The target is a Crp/Fnr family transcriptional regulator from Hyphomicrobiales.

Target sequence: MSLDDDIAFFRQVPLFAALDKEAVRILAIGAETRSFQSGSILFYAGELADGGYIVLEGSLSLESGTYAEDKGRVVGPGTLIGELAMLTDMVWQFTAVAREPVTVVRVTRNLFRKMLEGYPAAAVALRDLFAKRLDGWQGELNAVKKMMEKGSR

Starting binder: MPDVDRLIARASKTLRGIARAAIELLKKIRESKDPANKKKLKRLRKRLKRLLFRSGIPRSVLEKYLAEN

This is the structural model for those sequences.
Amino acid sequence: MSLDDDIAFFRQVPLFAALDKEAVRILAIGAETRSFQSGSILFYAGELADGGYIVLEGSLSLESGTYAEDKGRVVGPGTLIGELAMLTDMVWQFTAVAREPVTVVRVTRNLFRKMLEGYPAAAVALRDLFAKRLDGWQGELNAVKKMMEKGSR
Amino acid sequence: MPDVDRLIARASKTLRGIARAAIELLKKIRESKDPANKKKLKRLRKRLKRLLFRSGIPRSVLEKYLAEN
């Protein structure tokens, strides 16, 4: 398919929709396409995440296996996995299993940083989006702290 | 202005801080012996473990937690 088609696909991802076409072009040119058979494991929970994946075709099951309420989530085309892993060192929080033949596009941390360095305005545009993600986790932590403090007064 | 470096540094610092605080709270829950709150403490432990693993905490912080348990 054309580069313009690849750029349009990337812009379906909400995080990338905030970027100029030229910034997305860097990602589309540098990203790596990978295919997996049904039942294949893309990554295990606890392994180092050095970038993100976007589902191009097919579907993945994201399985924690640790908590009963986390029975797994199915994600399909246009879903970005590993949003913060494109910025900083993280580990995978879920095991990703191909539910059917799946094709993904890999955006490494190095590629994402290269894009941000070439388009500093992209870093400004993304700052609020990433801040919201981190605020959500901080809020969850604060809620636990407050519940523990109620018991001790 | 190196806005990229600032974005990366802020995200990394905040994530590490969140992960460390979650681990410290897990330690406090493990040390708690309050039977009146046993069900609440079990629920809180589950939330903190989920936060620790689902957020994709930094490898260095996760390795410290695993080594202690």

All structures and binding effects described here are computed, not measured.

## Mutant 1: A11Q/R54Y

In the starting binder, our first reference, Ala11 on helix 1 grazes the target's Leu87 and Leu134, while Arg54 on helix 2 makes a backbone hydrogen bond to the target's Gln93. Predicted binding is sharply reduced, and no reliable pose emerges. A polar glutamine may suit the leucine patch poorly, though the tyrosine could also be responsible.

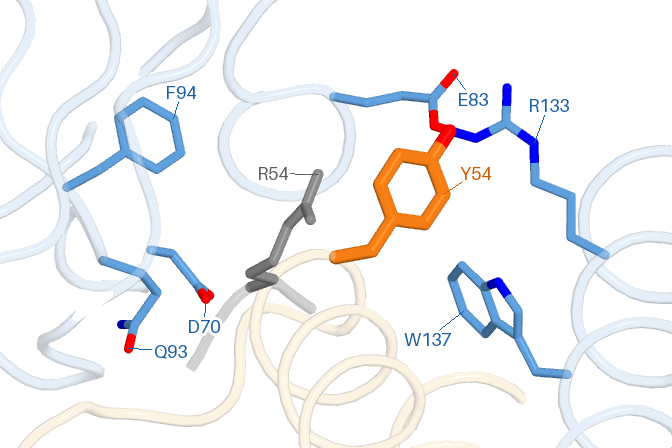
R54Y near the target's Gln93 and Trp137, with the old side chain gray, the new one orange and target residues blue. In every panel, a dashed line is a polar contact in that particular model; the description keeps to bonds found in a majority of the models.

## Mutant 2: R50Y/R59F

The binder's Arg50 lies against the target's Tyr67 and forms a salt bridge with its Glu69; Arg59, on helix 3, brushes the target's Val91. With both replaced, predicted binding is reduced. The binder shifts, the new rings only skim the target's Arg73 and Gln93, and binder Val4 leaves target Leu116 and Glu117. Neither mutation can be blamed individually.

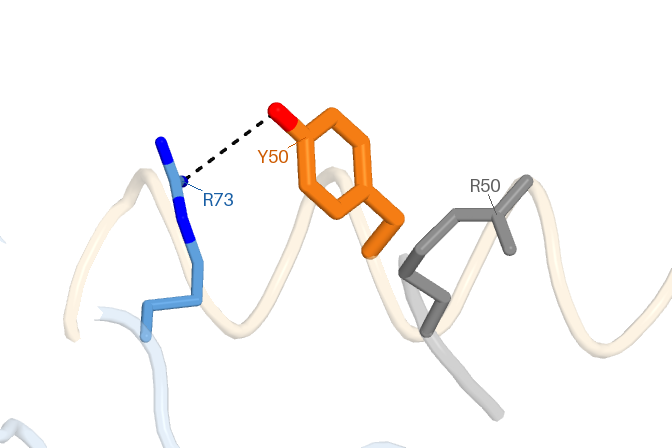
R50Y beside the target's Arg73, with the old binder laid onto the new pose.

## Mutant 3: L15E/I57F

Leu15, on the binder's helix 1, packs against the target's Met90 and Trp137, and loop residue Ile57 lightly touches the target's Val91. Predicted binding is greatly reduced, leaving no dependable model of the complex. Burying a carboxylate among nonpolar side chains is costly, so Glu15 is a likely culprit, although it is not tested alone.

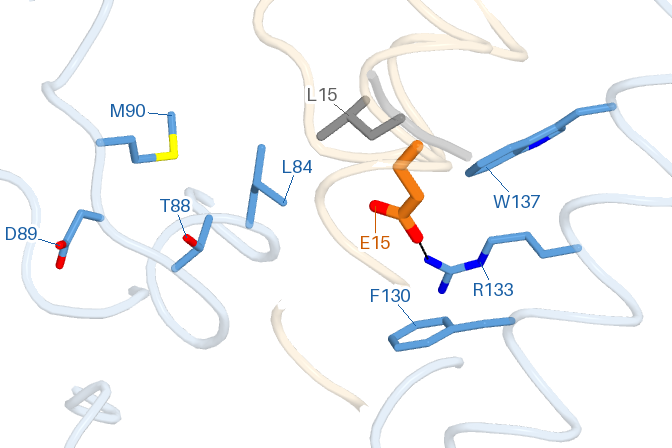
L15E among the target's Leu84, Met90, Phe130 and Trp137.

## Mutant 4: I8V

Ile8, on the binder's helix 1, rests against the target's Arg113. Trimming it by a methyl group improves predicted binding. Val8 packs on the target's Leu87 instead, which suggests that the shorter side chain fits better against this hydrophobic neighbor. This mutant becomes the reference.

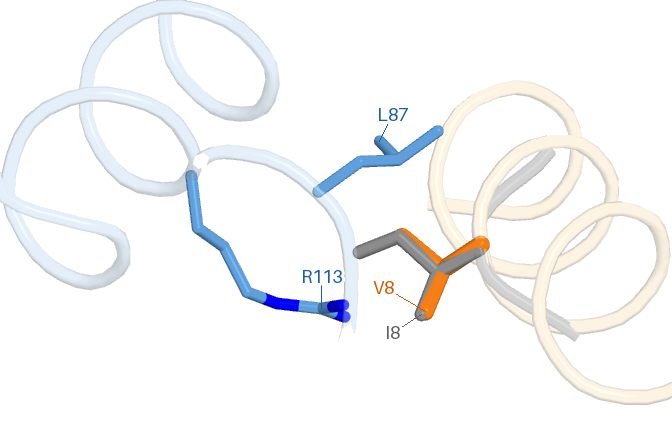
I8V with the target's Leu87 and Arg113.

## Mutant 5: I29R

Further along helix 1, the binder's Ile29 packs against the target's Met148. This single mutation reduces predicted binding severely. Arg29 finds no stable partner, the pose moves, and binder Leu7 and Leu15 lose hydrophobic contacts far from the mutation. The isoleucine probably helps hold the helix in place in a way that a long, charged side chain cannot.

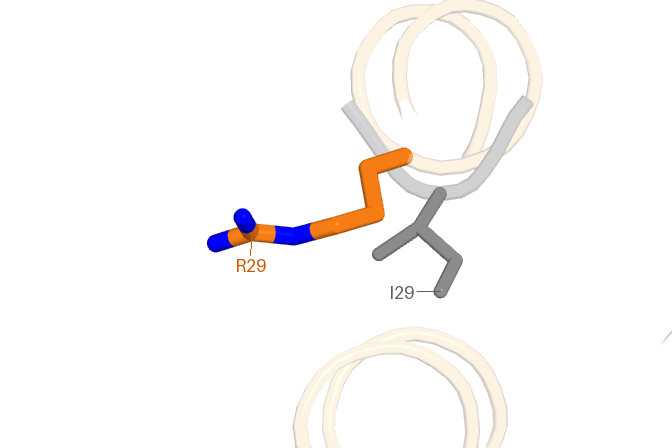
I29R, with the old binder laid onto the new pose and no target residue close enough to draw.

## Mutant 6: L51W/P58Y

The binder's Leu51, on helix 2, sits against the target's Glu140 and Leu141, while Pro58 in the following loop skims the target's Asp89 and Val91. The result is a large reduction in predicted binding, with no trustworthy pose. Tryptophan may crowd the interface, or losing proline may loosen the loop.

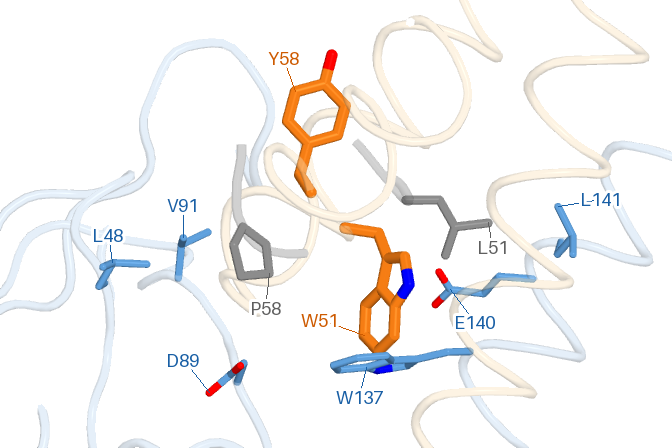
L51W/P58Y laid onto the earlier pose, near the target's Asp89, Val91, Trp137, Glu140 and Leu141.

## Mutant 7: R50K/R54K

In the reference, binder Arg50 packs on target Tyr67. Binder Arg54 hydrogen-bonds through its backbone to target Gln93, leans on Trp137 and pairs with Glu140. Predicted binding is essentially unchanged, so the reference stays. Lys50 only grazes the target's Asp70, but Lys54 keeps the Gln93 and Trp137 contacts. The binder's Arg47 takes over the salt bridge to Glu140, perhaps making up the loss.

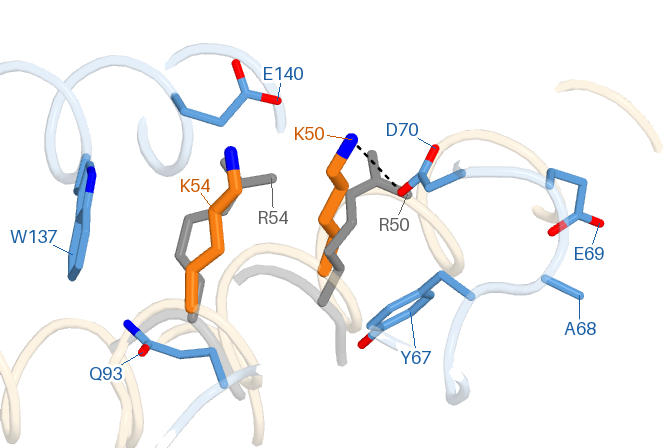
R50K/R54K with the target's Tyr67, Asp70, Gln93, Trp137 and Glu140.

## Mutant 8: M1N/K28Q

The binder's N-terminal Met1 lies on the target's Glu117, and Lys28 on helix 1 just reaches the target's Met148. These mutations leave predicted binding about the same and are not kept. Asn1 packs on target Pro120 and Gln28 on Met148, while binder Asp5 comes near the like-charged Glu117. Small gains and penalties at the edges may cancel.

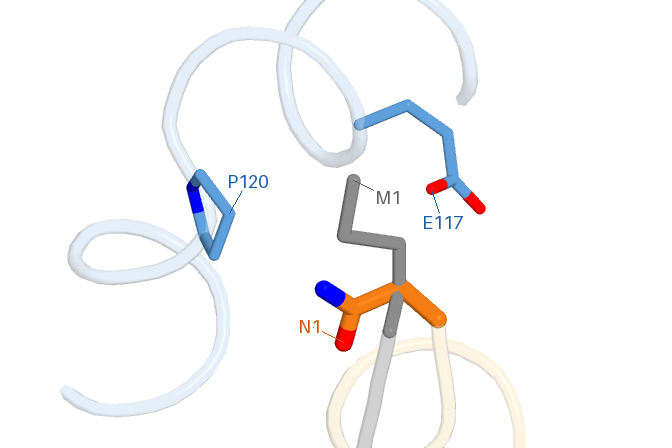
M1N near the target's Glu117 and Pro120.

## Mutant 9: A22L/N37G

Ala22 on the binder's helix 1 and Asn37 in a loop make only glancing contact, with the target's Leu141 and Ser152 respectively. Predicted binding is reduced. Leu22 reaches target Tyr67, Gly37 has no lasting contact, and the binder moves, breaking the salt bridge between its Asp5 and target Arg113. Either leucine's bulk or glycine's flexibility might cause the shift.

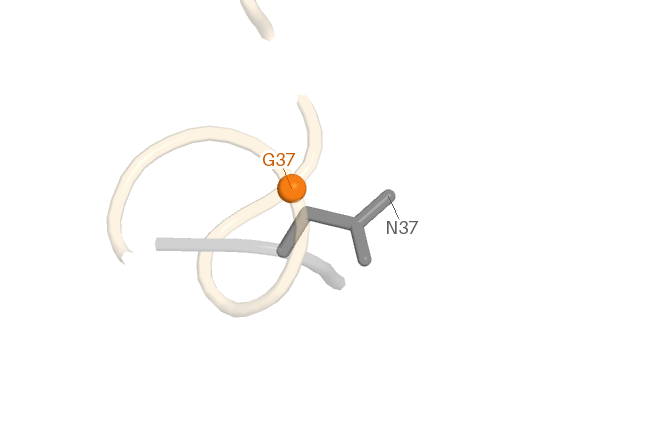
N37G, with the old binder laid onto the new pose and no target residue within drawing range.

## Mutant 10: F53A/S55T

On the binder's helix 2, Phe53 packs against the target's Tyr67 and Gln93, and Ser55 brushes the target's Met90 and Trp137. Predicted binding is improved, making this the new reference. Ala53 and Thr55 touch those same partners only lightly, and binder Leu15 and Leu51 lose their packing on target Met90 and Glu140. The contacts do not explain the gain.

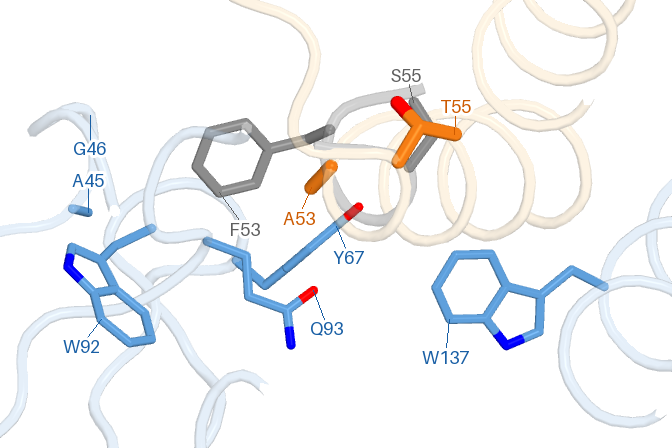
F53A/S55T near the target's Tyr67, Trp92, Gln93 and Trp137.

## Mutant 11: L15E/L44F

The binder's Leu15 now packs on the target's Leu134 and Trp137, while Leu44 on helix 2 meets the target's Val144, Met147 and Met148. Here predicted binding is heavily reduced, and the complex cannot be modelled with confidence. The resemblance to mutant 3 strengthens the case against a charge at position 15, though Phe44 may contribute too.

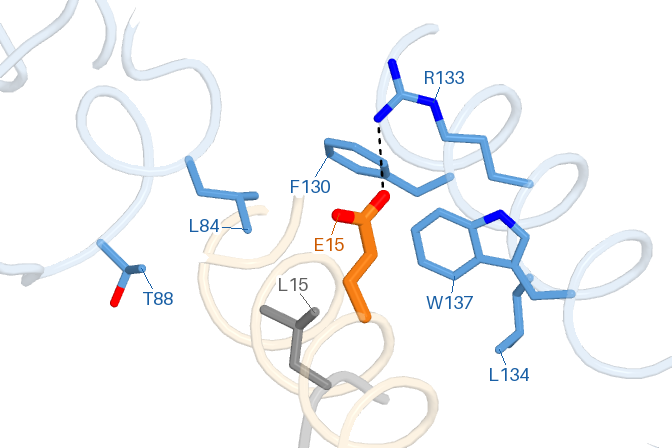
L15E surrounded by the target's Leu84, Phe130, Leu134 and Trp137.

## Mutant 12: K28M

The binder's Lys28 makes marginal contact with the target's Met148. With methionine here, predicted binding is virtually unchanged, and lysine is retained. Met28 packs on Met148, as glutamine did in mutant 8, so extra contact at this spot seems to be worth little.

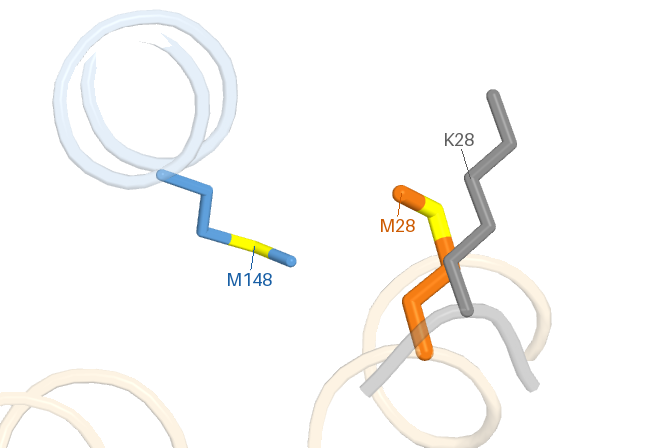
K28M next to the target's Met148.

## Mutant 13: A11I/A21W

Both alanines are on the binder's helix 1: Ala11 grazes the target's Leu87 and Leu134, and Ala21 packs on the target's Leu141. Together the mutations improve predicted binding, and both join the reference. Ile11 reaches target Phe130, while Trp21 spreads across target Gln138, Leu141 and Asn142. They probably cover surface that the alanines left open, though their separate shares are unknown. Isoleucine also suits this nonpolar patch better, chemically, than the glutamine of mutant 1.

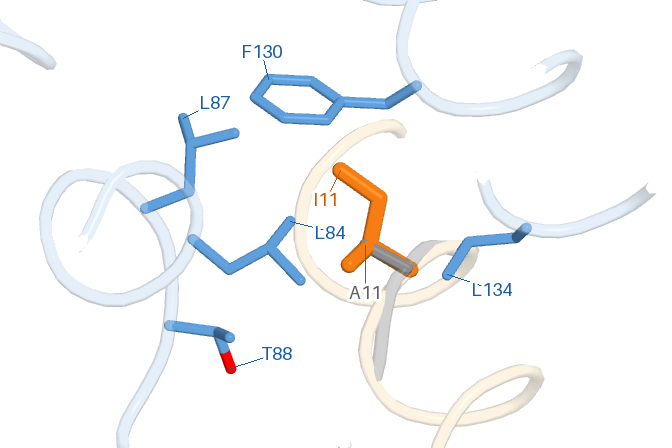
A11I among the target's Leu84, Leu87, Phe130 and Leu134.

## Mutant 14: R47V/L48F

Arg47 and Leu48, neighbors on the binder's helix 2, both pack on the target's Val144. Predicted binding is reduced by a wide margin. The pose changes: Val47 lands on target Glu140 and Leu141, Phe48 has no consistent target contact, and binder Leu44 comes off target Met147 and Met148. The ring may be too bulky, or valine a poor substitute for the long, helix-friendly arginine.

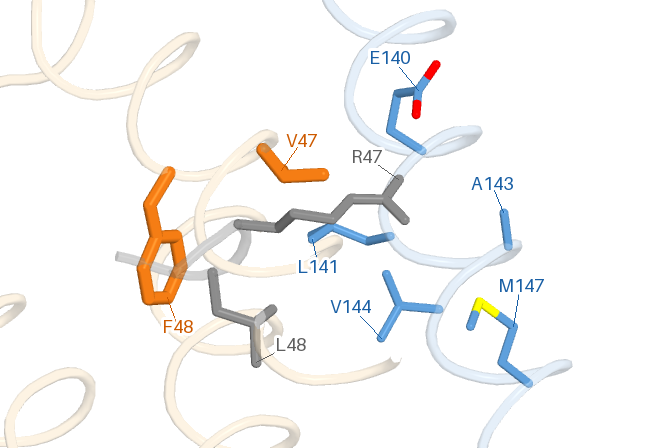
R47V/L48F near the target's Glu140, Leu141, Val144 and Met147.

## Mutant 15: L25H

Leu25, on the binder's helix 1, nestles among the target's Leu141, Val144, Lys145 and Met148. Histidine brings a steep reduction in predicted binding. It keeps only the Met148 contact, and binder Ile18 loses target Leu134 and Gln138. A flat, polar ring is apparently a poor match for this largely hydrophobic site.

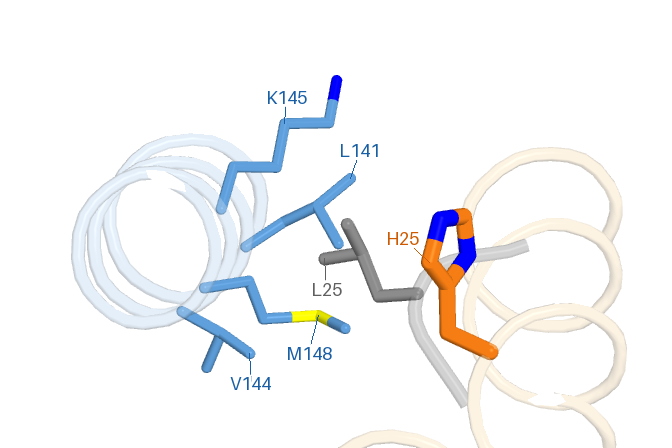
L25H with the target's Leu141, Val144, Lys145 and Met148.

## Mutant 16: R54K

The binder's Arg54 has its backbone hydrogen bond to the target's Gln93, its packing on Trp137 and its salt bridge to Glu140. Predicted binding is about level with the reference, which stays. As in mutant 7, lysine preserves the Gln93 and Trp137 contacts while binder Arg47 picks up Glu140. Either long, basic side chain seems to serve.

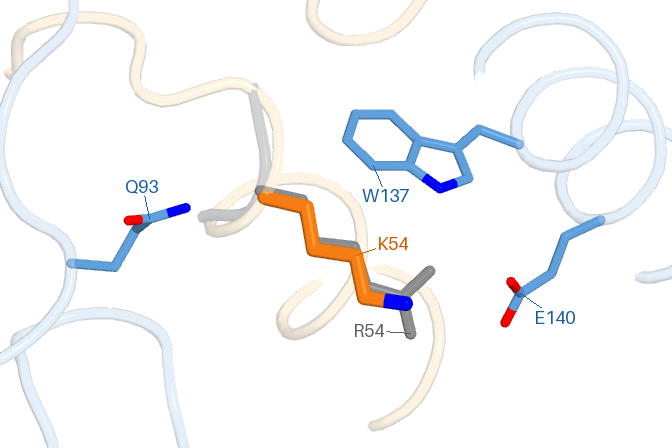
R54K beside the target's Gln93, Trp137 and Glu140.

## Mutant 17: R50H

In the current reference, the binder's Arg50 forms a salt bridge with the target's Asp70. The swap leaves predicted binding effectively unchanged and is not adopted. His50 merely brushes target Tyr67, so the salt bridge appears dispensable. That hints that mutant 2 suffered from more than the loss of this arginine.

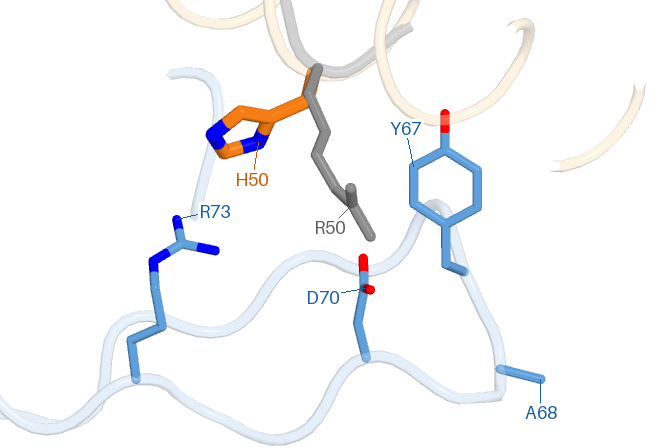
R50H near the target's Tyr67, Asp70 and Arg73.

## Mutant 18: L48T

The binder's Leu48 packs against the target's Val144. Predicted binding holds roughly steady, and leucine stays. Thr48 only skims target Leu141 and Val144, and binder Leu25 loses target Met148. A smaller side chain is tolerated here, which fits the idea that bulk was a problem in mutant 14, without proving it.

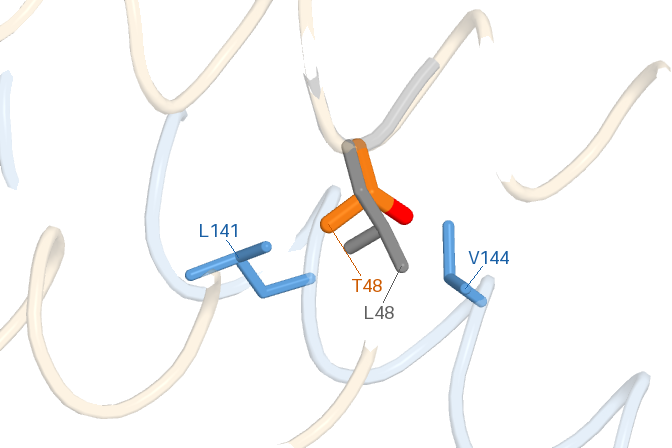
L48T with the target's Leu141 and Val144.

## Mutant 19: G56A/P58F

In the loop after the binder's helix 2, Gly56 makes a backbone-to-backbone hydrogen bond with the target's Val91, and Pro58 packs on that same valine. Predicted binding is strongly reduced. Ala56 makes a backbone hydrogen bond to target Gln93 instead, and Phe58 finds no steady partner. Glycine and proline both have unusual backbone preferences, so replacing them probably distorts the turn.

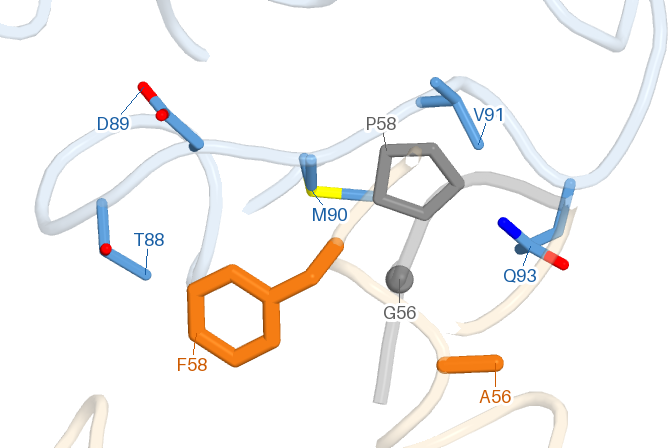
G56A/P58F near the target's Met90, Val91 and Gln93.

## What this target wants

The best design is mutant 13, which carries I8V/A11I/A21W/F53A/S55T. Its predicted binding is greatly improved over the start, and its interface is modelled with confidence.

Final binder: MPDVDRLVARISKTLRGIARWAIELLKKIRESKDPANKKKLKRLRKRLKRLLARTGIPRSVLEKYLAEN

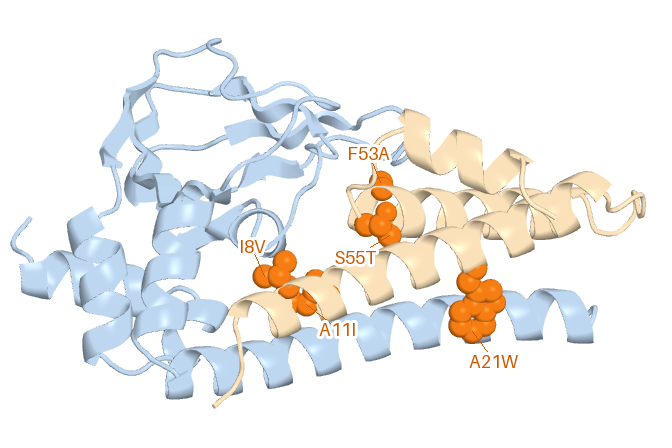
The final complex, with the target pale blue, the binder pale orange and side chains that differ from the start as orange spheres.

The predictions favor a long hydrophobic face on the binder's helix 1. Val8 suits the target's Leu87, Ile11 meets its Phe130, and Leu15 and Ile18 flank its Trp137. Further along, binder Trp21, Leu25 and Ile29 follow the target helix from Gln138 to Met148. Helix 2 adds Leu44 and Leu51 against the same stretch, with a small residue acceptable at position 53.

The modelled polar contacts worth keeping are the backbone hydrogen bonds from binder positions 54 and 56 to target Gln93 and Val91. Arginine or lysine serves at 54, and binder positions 28, 48 and 50 allow some variety.

The predictions argue most directly against histidine at binder position 25 and arginine at 29. Paired mutations also warn against glutamate at 15, aromatic rings at 44, 48 or 51, and disturbing Gly56 and Pro58. Overall, they favor well-fitted nonpolar side chains over additional salt bridges.